Swaps in a minibinder against a NADAR domain protein

Target, a NADAR domain-containing protein from Stanwilliamsviridae: MTNVIAKFDGDNFFLSNFYVSPMVFSGPSYLDGMELTFQTGEAAFQAAKVRSMTEATDPEKMDYLKSVADASTPKKAKDAGRAVKIDLEHWEAIKVKCMREVVFQKFQQNPELRVKLMETGHAMLVEGNTWGDKFWGRCEGKGFNILGAILMEVRGYWLWTAESNRRSFERDMG

Starting binder, 63 residues: MDEELREFIEEGGTAEELLEMLEDPEFEPYGVVFRGLLAHHSSDLESAHEAFVEYFKEMIEDD

Folding the sequences together gives this model.
Amino acid sequence: MTNVIAKFDGDNFFLSNFYVSPMVFSGPSYLDGMELTFQTGEAAFQAAKVRSMTEATDPEKMDYLKSVADASTPKKAKDAGRAVKIDLEHWEAIKVKCMREVVFQKFQQNPELRVKLMETGHAMLVEGNTWGDKFWGRCEGKGFNILGAILMEVRGYWLWTAESNRRSFERDMG
Amino acid sequence: MDEELREFIEEGGTAEELLEMLEDPEFEPYGVVFRGLLAHHSSDLESAHEAFVEYFKEMIEDD
């Protein structure tokens, strides 16, 4: 009787990185002195590749970040990220941390989505897919499901925070 | 699968040993999976450990 959300579509599409979930990023995560809004987790994740553009000049990094922020669809942001020249070994070493940061900010900066995340309760969250992604999700019942694992970790944080706030409020009302 | 992790799973290591092993950044994808399972099981270490071992034991058998 395990409750499982096996893919992120329909009412659960908000769990997908393609869902519109504006996020503001600035400072040392990307480029000092820049503040940009990314419309989706996919765009924010592709933008994080700037940290692995080890041969690029600051203007080239700025152009890349703006192109991803201005992408009209998450698919266009993903395509930009596929085309950019990066240090692949460096990227592979940081990409999971980058995804964790993006997913956390998605729910930190979008309270209505945070509520929806908490409403999934203790369901197992699985990014099921048919295109063979066995790192971020699962295909044909196999894969690490890293995105699902991150989502469950972030859900746990917000459930814990909500309970802590409830207990503090009840003490204060005495 | 990493050879150290494969040996751990086949030899039936403890939940505490798993936590210690997965703190090493070398095992990052597995560490992320375990933290997700731990959150899913409401921080019940025994349940998360059992789920983790069972999942990766199946992957060994499928290879």
């Amino acid at each position: 009787m395990t409750n499982v959300i096996a893919k992120f579509d329909g009412d659960n599409f908000f769990l997908s990185n393609f869902y519109v979930s504006p996020m503001v990023f600035s400072g040392p995560s990307y480029l000092d002195g820049m503040e940009l809004t990314f419309q989706t987790g996919e765009a924010a994740f592709q933008a994080a590749k700037v940290r692995s553009m080890t041969e690029a000049t600051d203007p080239e990094k700025m152009d890349y970040l703006k192109s991803v922020a201005d992408a009209s669809t998450p698919k266009k942001a993903k395509d930009a990220g596929r085309a950019v020249k990066i240090d692949l070994e460096h990227w592979e070493a940081i990409k999971v941390k980058c995804m964790r940061e993006v997913v956390f900010q998605k729910f930190q900066q979008n309270p209505e989505l945070r509520v929806k995340l908490m409403e999934t309760g203790h369901a197992m969250l699985v990014e099921g897919n048919t295109w063979g992604d066995k790192f971020w999700g699962r295909c044909e019942g196999k894969g690490f499901n890293i995105l699902g694992a991150i989502l469950m970790e972030v859900r746990g944080y917000w459930l814990w925070t909500a309970e802590s706030n409830r207990r503090s409020f009840e003490r204060d009302m005495g | 699968m990493d050879e150290e992790l494969r040996e751990f799973i086949e030899e039936g290591g403890t939940a505490e040993e798993l936590l210690e092993m997965l703190e090493d950044p070398e095992f990052e994808p597995y560490g992320v999976v375990f933290r997700g399972l731990l959150a899913h099981h409401s921080s019940d270490l025994e349940s998360a450990h059992e789920a983790f071992v069972e999942y990766f034991k199946e992957m060994i058998e499928d290879d």

The target site included a loop bearing R138, K142, G143 and F144, a helical stretch from I146 to Y157, and the nearby V96, R100 and H122 to M124. Structures and effects on binding alike were computed predictions, not measurements. Each trial modified the working design, the best binder up to that point.

Trial 1 swapped V32A in binder helix 3 and Y55E in helix 4. The old contacts were unknown, as the starting binder had no reliable placement. Predicted affinity improved, and both swaps were kept. A32 rested against target I146, and E55 formed a salt bridge with target R138. A closer fit, charge pairing or both may have helped.

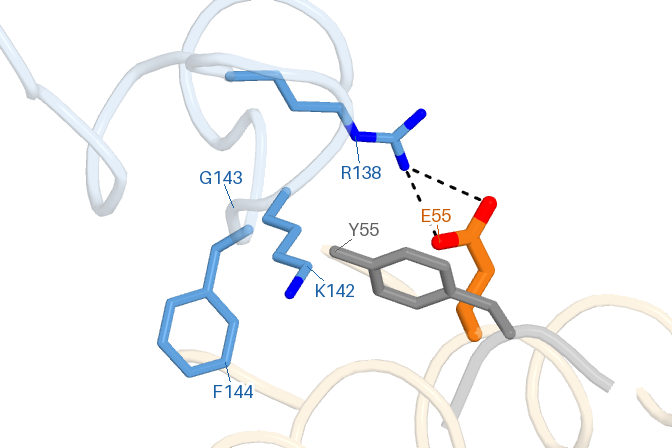
Y55E near target R138, K142, G143 and F144, with the old side chain gray, the new one orange and target residues blue. The close-ups each come from a single predicted structure, whose polar contacts are dashed; only those that persist from model to model count as bonds in the text.

Trial 2 combined H40P and S47A. H40, in helix 3, had hydrogen-bonded to the backbone of target H122 and leaned on M124 and M152; S47 had no lasting contact. With these swaps the modelled complex was far weaker, and they were dropped. No dependable pose remained. Proline cannot donate that hydrogen bond and may have distorted the helix.

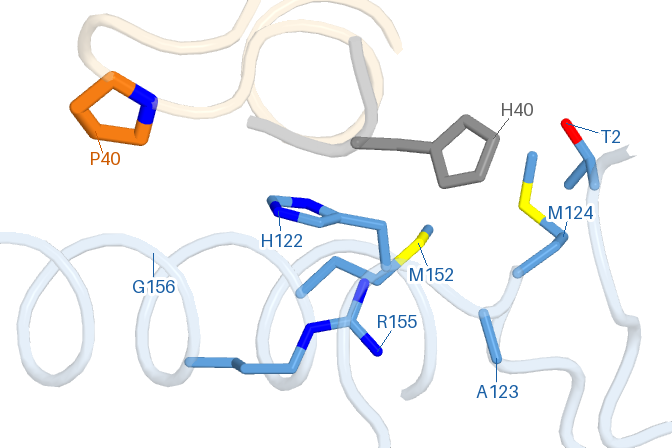
H40P overlaid on the earlier pose, near target H122, M124 and M152.

Trial 3 reversed two charges, R35E and E55K. R35 had paired with target E153, despite lying near the positive R100, and E55 with target R138. Binding-wise, the variant was predicted to be severely impaired and was discarded. Its placement became uncertain, plausibly because both salt bridges gave way to like-charge pairs.

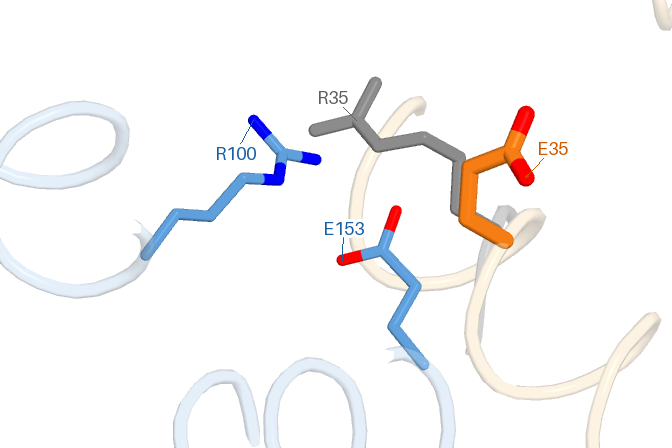
R35E beside target R100 and E153.

Trial 4 made D62N in the binder's tail, where the aspartate had bridged to target K142. By prediction, this left binding about as tight, and the working design stood. N62 still lay against K142, suggesting that the charge pair had added little.

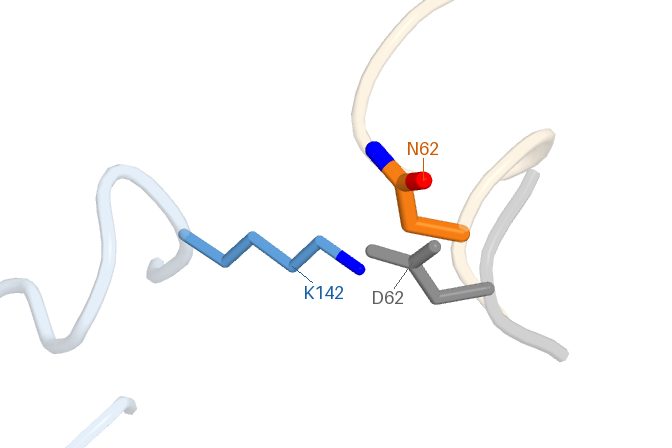
D62N beside target K142.

Trial 5 paired V33I and L37V in helix 3. V33 had nestled against target F144, while L37 grazed M124. Computed affinity was compromised, and neither swap was kept. The binder lost its defined position. Isoleucine may have crowded F144, or the shorter, helix-disfavoring valine may have served poorly at 37.

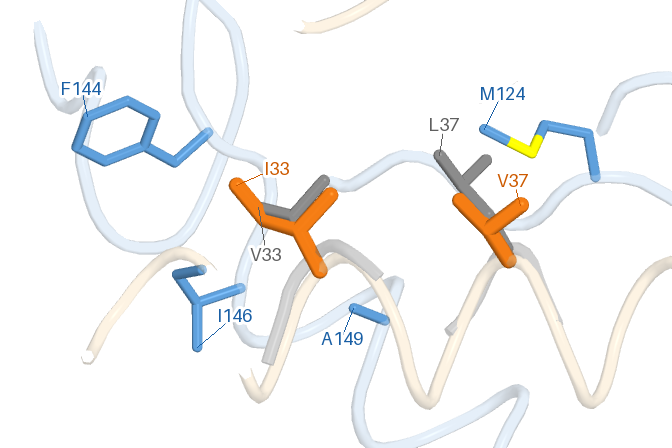
V33I and L37V near target M124, F144, I146 and A149.

Trial 6 tested L37Y alone, replacing the leucine that brushed target M124. Once it was introduced, the predicted complex was weaker, so leucine stayed. No clear pose emerged. The ring may have fitted badly, though so light an original contact explained little.

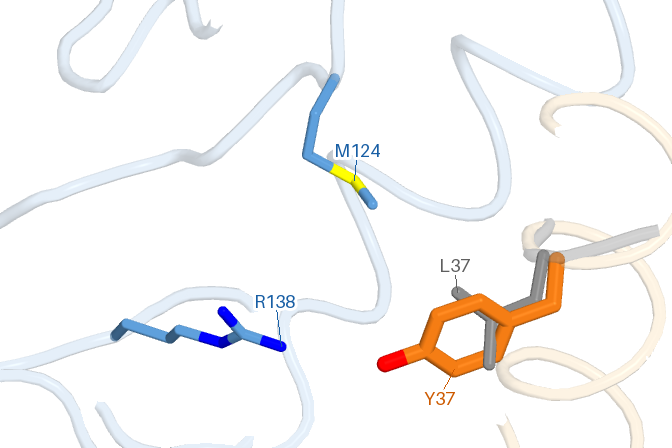
L37Y near target M124 and R138.

Trial 7 brought Y30F and A32E into helix 3, where Y30 had lain against target F144 and A32 against I146. The variant's modelled binding was impaired, and it was set aside. It had no trustworthy placement. A carboxylate against nonpolar I146 seemed the likelier problem, although losing the tyrosine hydroxyl could also have mattered.

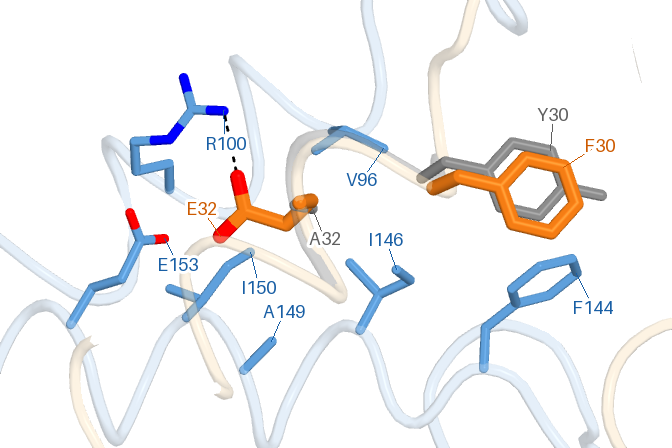
A32E and Y30F near target F144, I146 and A149.

Trial 8 made G36Y in helix 3 and S42T in the following loop. G36 had skimmed target A149 and M152, and S42 had brushed H122. The pair probably left the binder holding far less tightly, by prediction, and was rejected. The pose became unreliable, perhaps because the target helix passed too close to admit a ring in place of glycine.

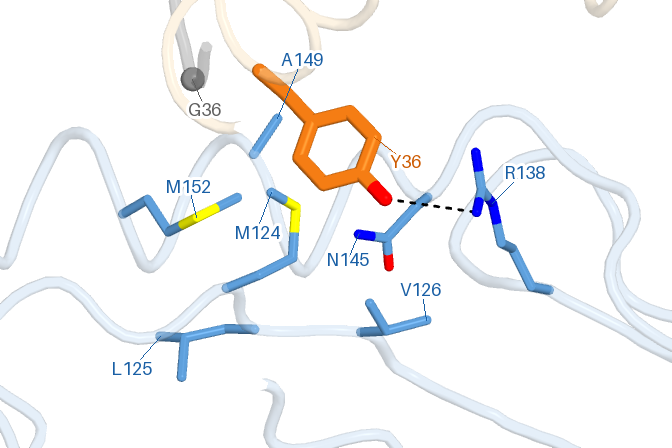
G36Y near target M124, A149 and M152.

Trial 9 tried H40F, replacing the histidine that bonded to the target H122 backbone and contacted M124 and M152. Predicted affinity improved, and F40 joined the working design. Its ring pressed against target H122, A123, M124 and M152. The hydrogen bond was apparently dispensable, and the methionine-lined patch seemed to prefer a nonpolar ring, which proline had not supplied.

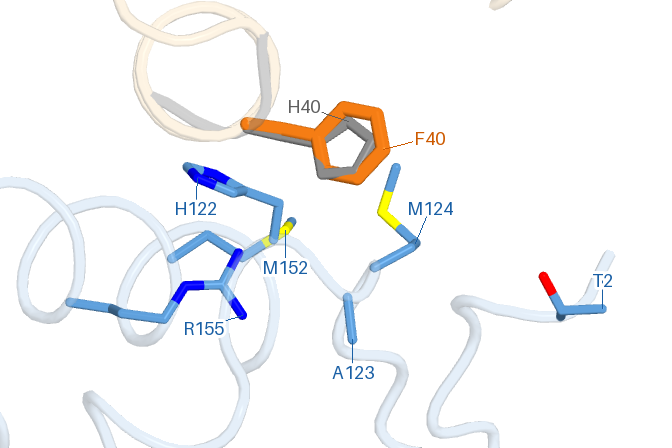
H40F among target H122, A123, M124 and M152.

Trial 10 combined G31A and E55F. G31 had no persistent target contact, and E55 had paired with target R138. With both introduced, the computed complex was tighter, and they were carried forward. F55 settled against target F144, binder E58 took over the R138 bridge, and binder M59 met target G143. Aromatic packing was thus added while a salt bridge survived. A31 stayed clear of the target but may have steadied helix 3.

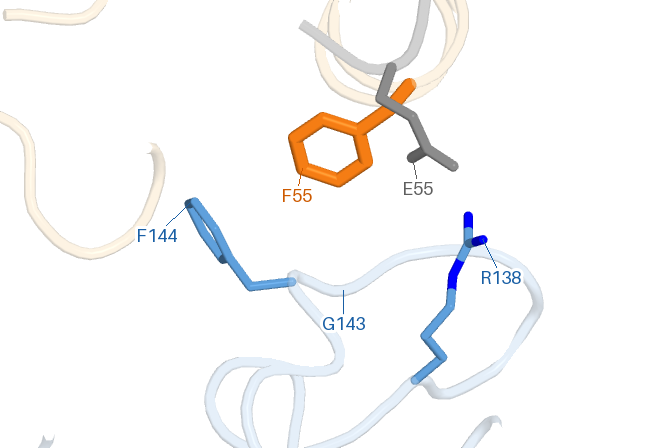
E55F near target R138, G143 and F144.

Trial 11 swapped E10A in helix 1 and M59N in helix 4. E10 had not engaged the target, whereas M59 had covered target G143 and F144. Binding was predicted to be badly impaired, and the variant was dropped. No settled pose was found. Short, polar asparagine probably could not replace methionine's packing, though it was not tested alone.

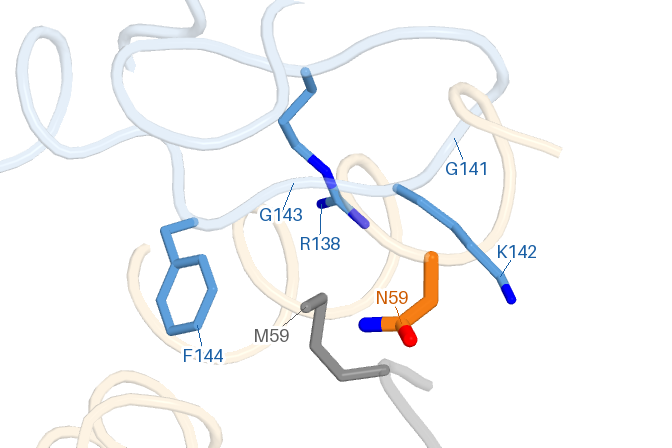
M59N overlaid on the earlier pose, near target R138, G143 and F144.

Trial 12 made E28R and E58Y. E28, in helix 3, had grazed target V96, and E58, in helix 4, had bridged to target R138. Together they were expected to leave the binder far less tightly bound and were not kept. The placement was lost. Removing the bridge or adding positive charge near a basic surface could each have contributed.

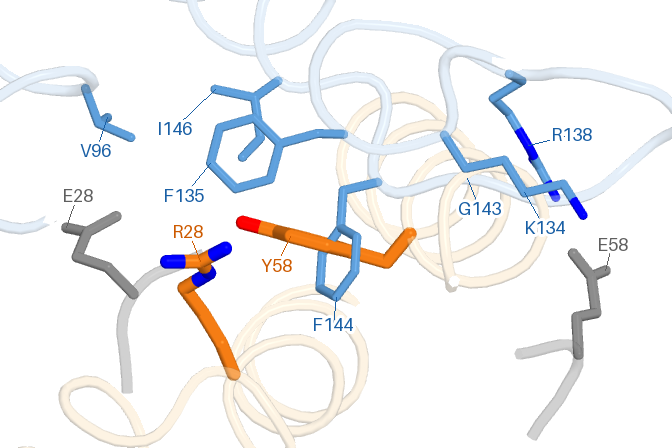
E58Y and E28R overlaid on the earlier pose, near target V96, R138 and F144.

Trial 13 paired A32E with D63F. A32 had sat against target I146, and the terminal D63 had just reached K142. Modelled affinity was heavily compromised, and the working design stood. The pose was again uncertain. This second loss involving A32E suggested that I146 disfavored a larger, charged neighbor, although both trials included another swap.

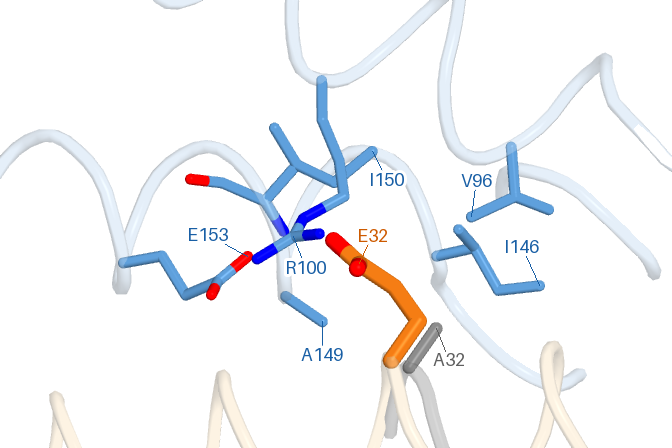
A32E overlaid on the earlier pose, near target R100, I146 and E153.

Trial 14 combined V33I and D62L, at residues that had rested on target F144 and K142, respectively. When they were introduced, the predicted complex was much weaker, and both were discarded. I33 touched target F144 and I146, and L62 stayed on K142, but binder P29 lost its hold on F144 and I146. The extra methyl group may have pushed P29 away, consistent with trial 5, though V33I was never isolated.

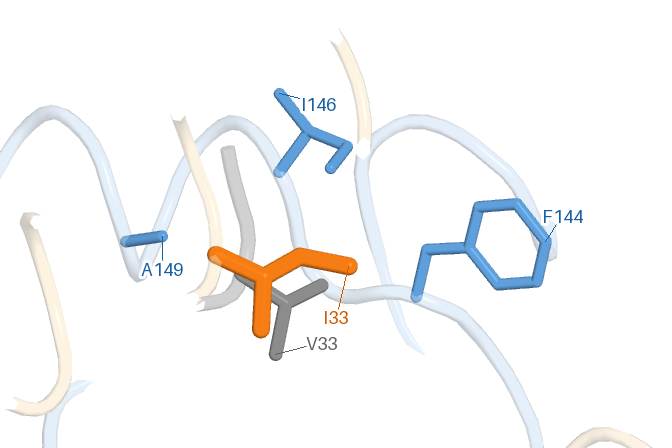
V33I near target F144, I146 and A149.

Trial 15 made L5I in helix 1 and S43Y in the loop after helix 3. Neither old residue had a steady target contact. Binding-wise, the variant was predicted to be greatly improved, and it became the working design. I5 remained off the interface, while Y43 lightly touched target E153, G156 and Y157. Binder M59 traded packing on target G143 for a backbone-to-backbone hydrogen bond with it and leaned on R138, and binder I60 reached target F144. The E58 salt bridge and the P29 contact with target I146 disappeared. The gain may have come from this reseating, since Y43's faint contacts hardly explained it.

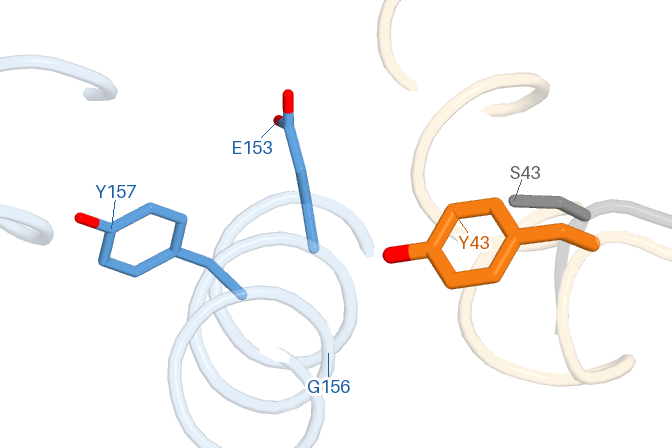
S43Y near target E153, G156 and Y157.

Trial 16 tested M59Q alone, at the residue lying on target R138 and bonded to the G143 backbone. It was predicted to leave the binder far less tightly attached, so methionine stayed. No credible pose remained. Glutamine has a similar length and the same backbone, so methionine's nonpolar character probably mattered, as trial 11 had hinted.

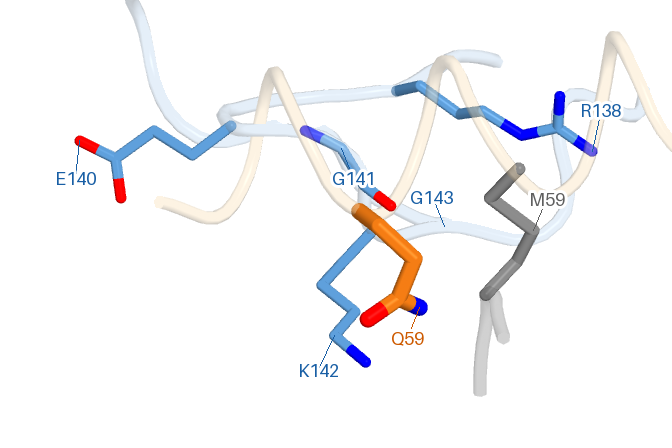
M59Q overlaid on the earlier pose, near target R138, K142 and G143.

Trial 17 combined M59Q with D62N. M59 had held target R138 and G143, while D62 by then had no stable contact. Predicted affinity was severely compromised, and the pair was dropped. The binder again lacked a firm placement, and M59Q alone could account for that.

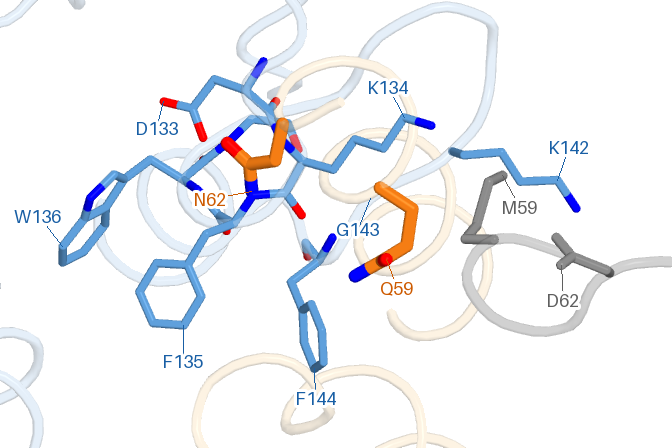
M59Q and D62N overlaid on the earlier pose, near target K142, G143 and F144.

The best design overall came from trial 15 and carried L5I, G31A, V32A, H40F, S43Y and Y55F. It had a confidently modelled interface and was predicted to bind far better than the start.

Final binder: MDEEIREFIEEGGTAEELLEMLEDPEFEPYAAVFRGLLAFHSYDLESAHEAFVEFFKEMIEDD

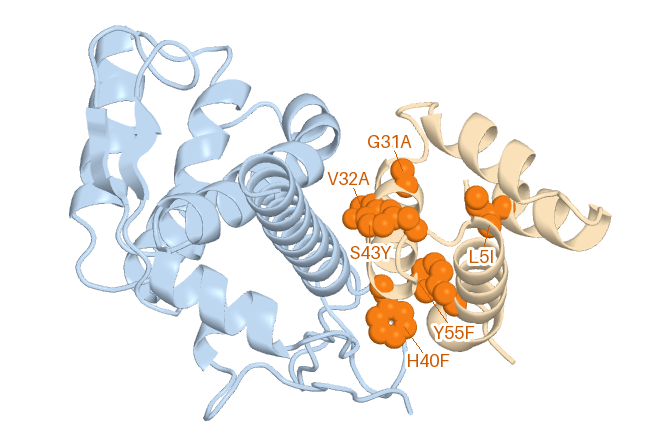
The final complex, with the target pale blue, the binder pale orange and side chains that differ from the start as orange spheres.

Overall, the predictions favored nonpolar packing from binder helices 3 and 4. Target F144 was the hub, surrounded by binder P29, Y30, V33, F55 and I60. Single swaps supported phenylalanine at binder position 40, against target M124 and M152, methionine at 59, against target R138, and leucine over tyrosine at 37. Combined swaps pointed to alanine at 32 facing target I146, glycine at 36, R35 paired with target E153, and Y43 at the rim alongside I5 away from the interface. Binder E58 and E61 added hydrogen bonds to target K142 involving backbone atoms.

The predictions disfavored polar amides at binder position 59 and, less conclusively, added bulk at 33 or 36, glutamate at 32, proline at 40, the paired E28R and E58Y, and like charges facing target E153 and R138.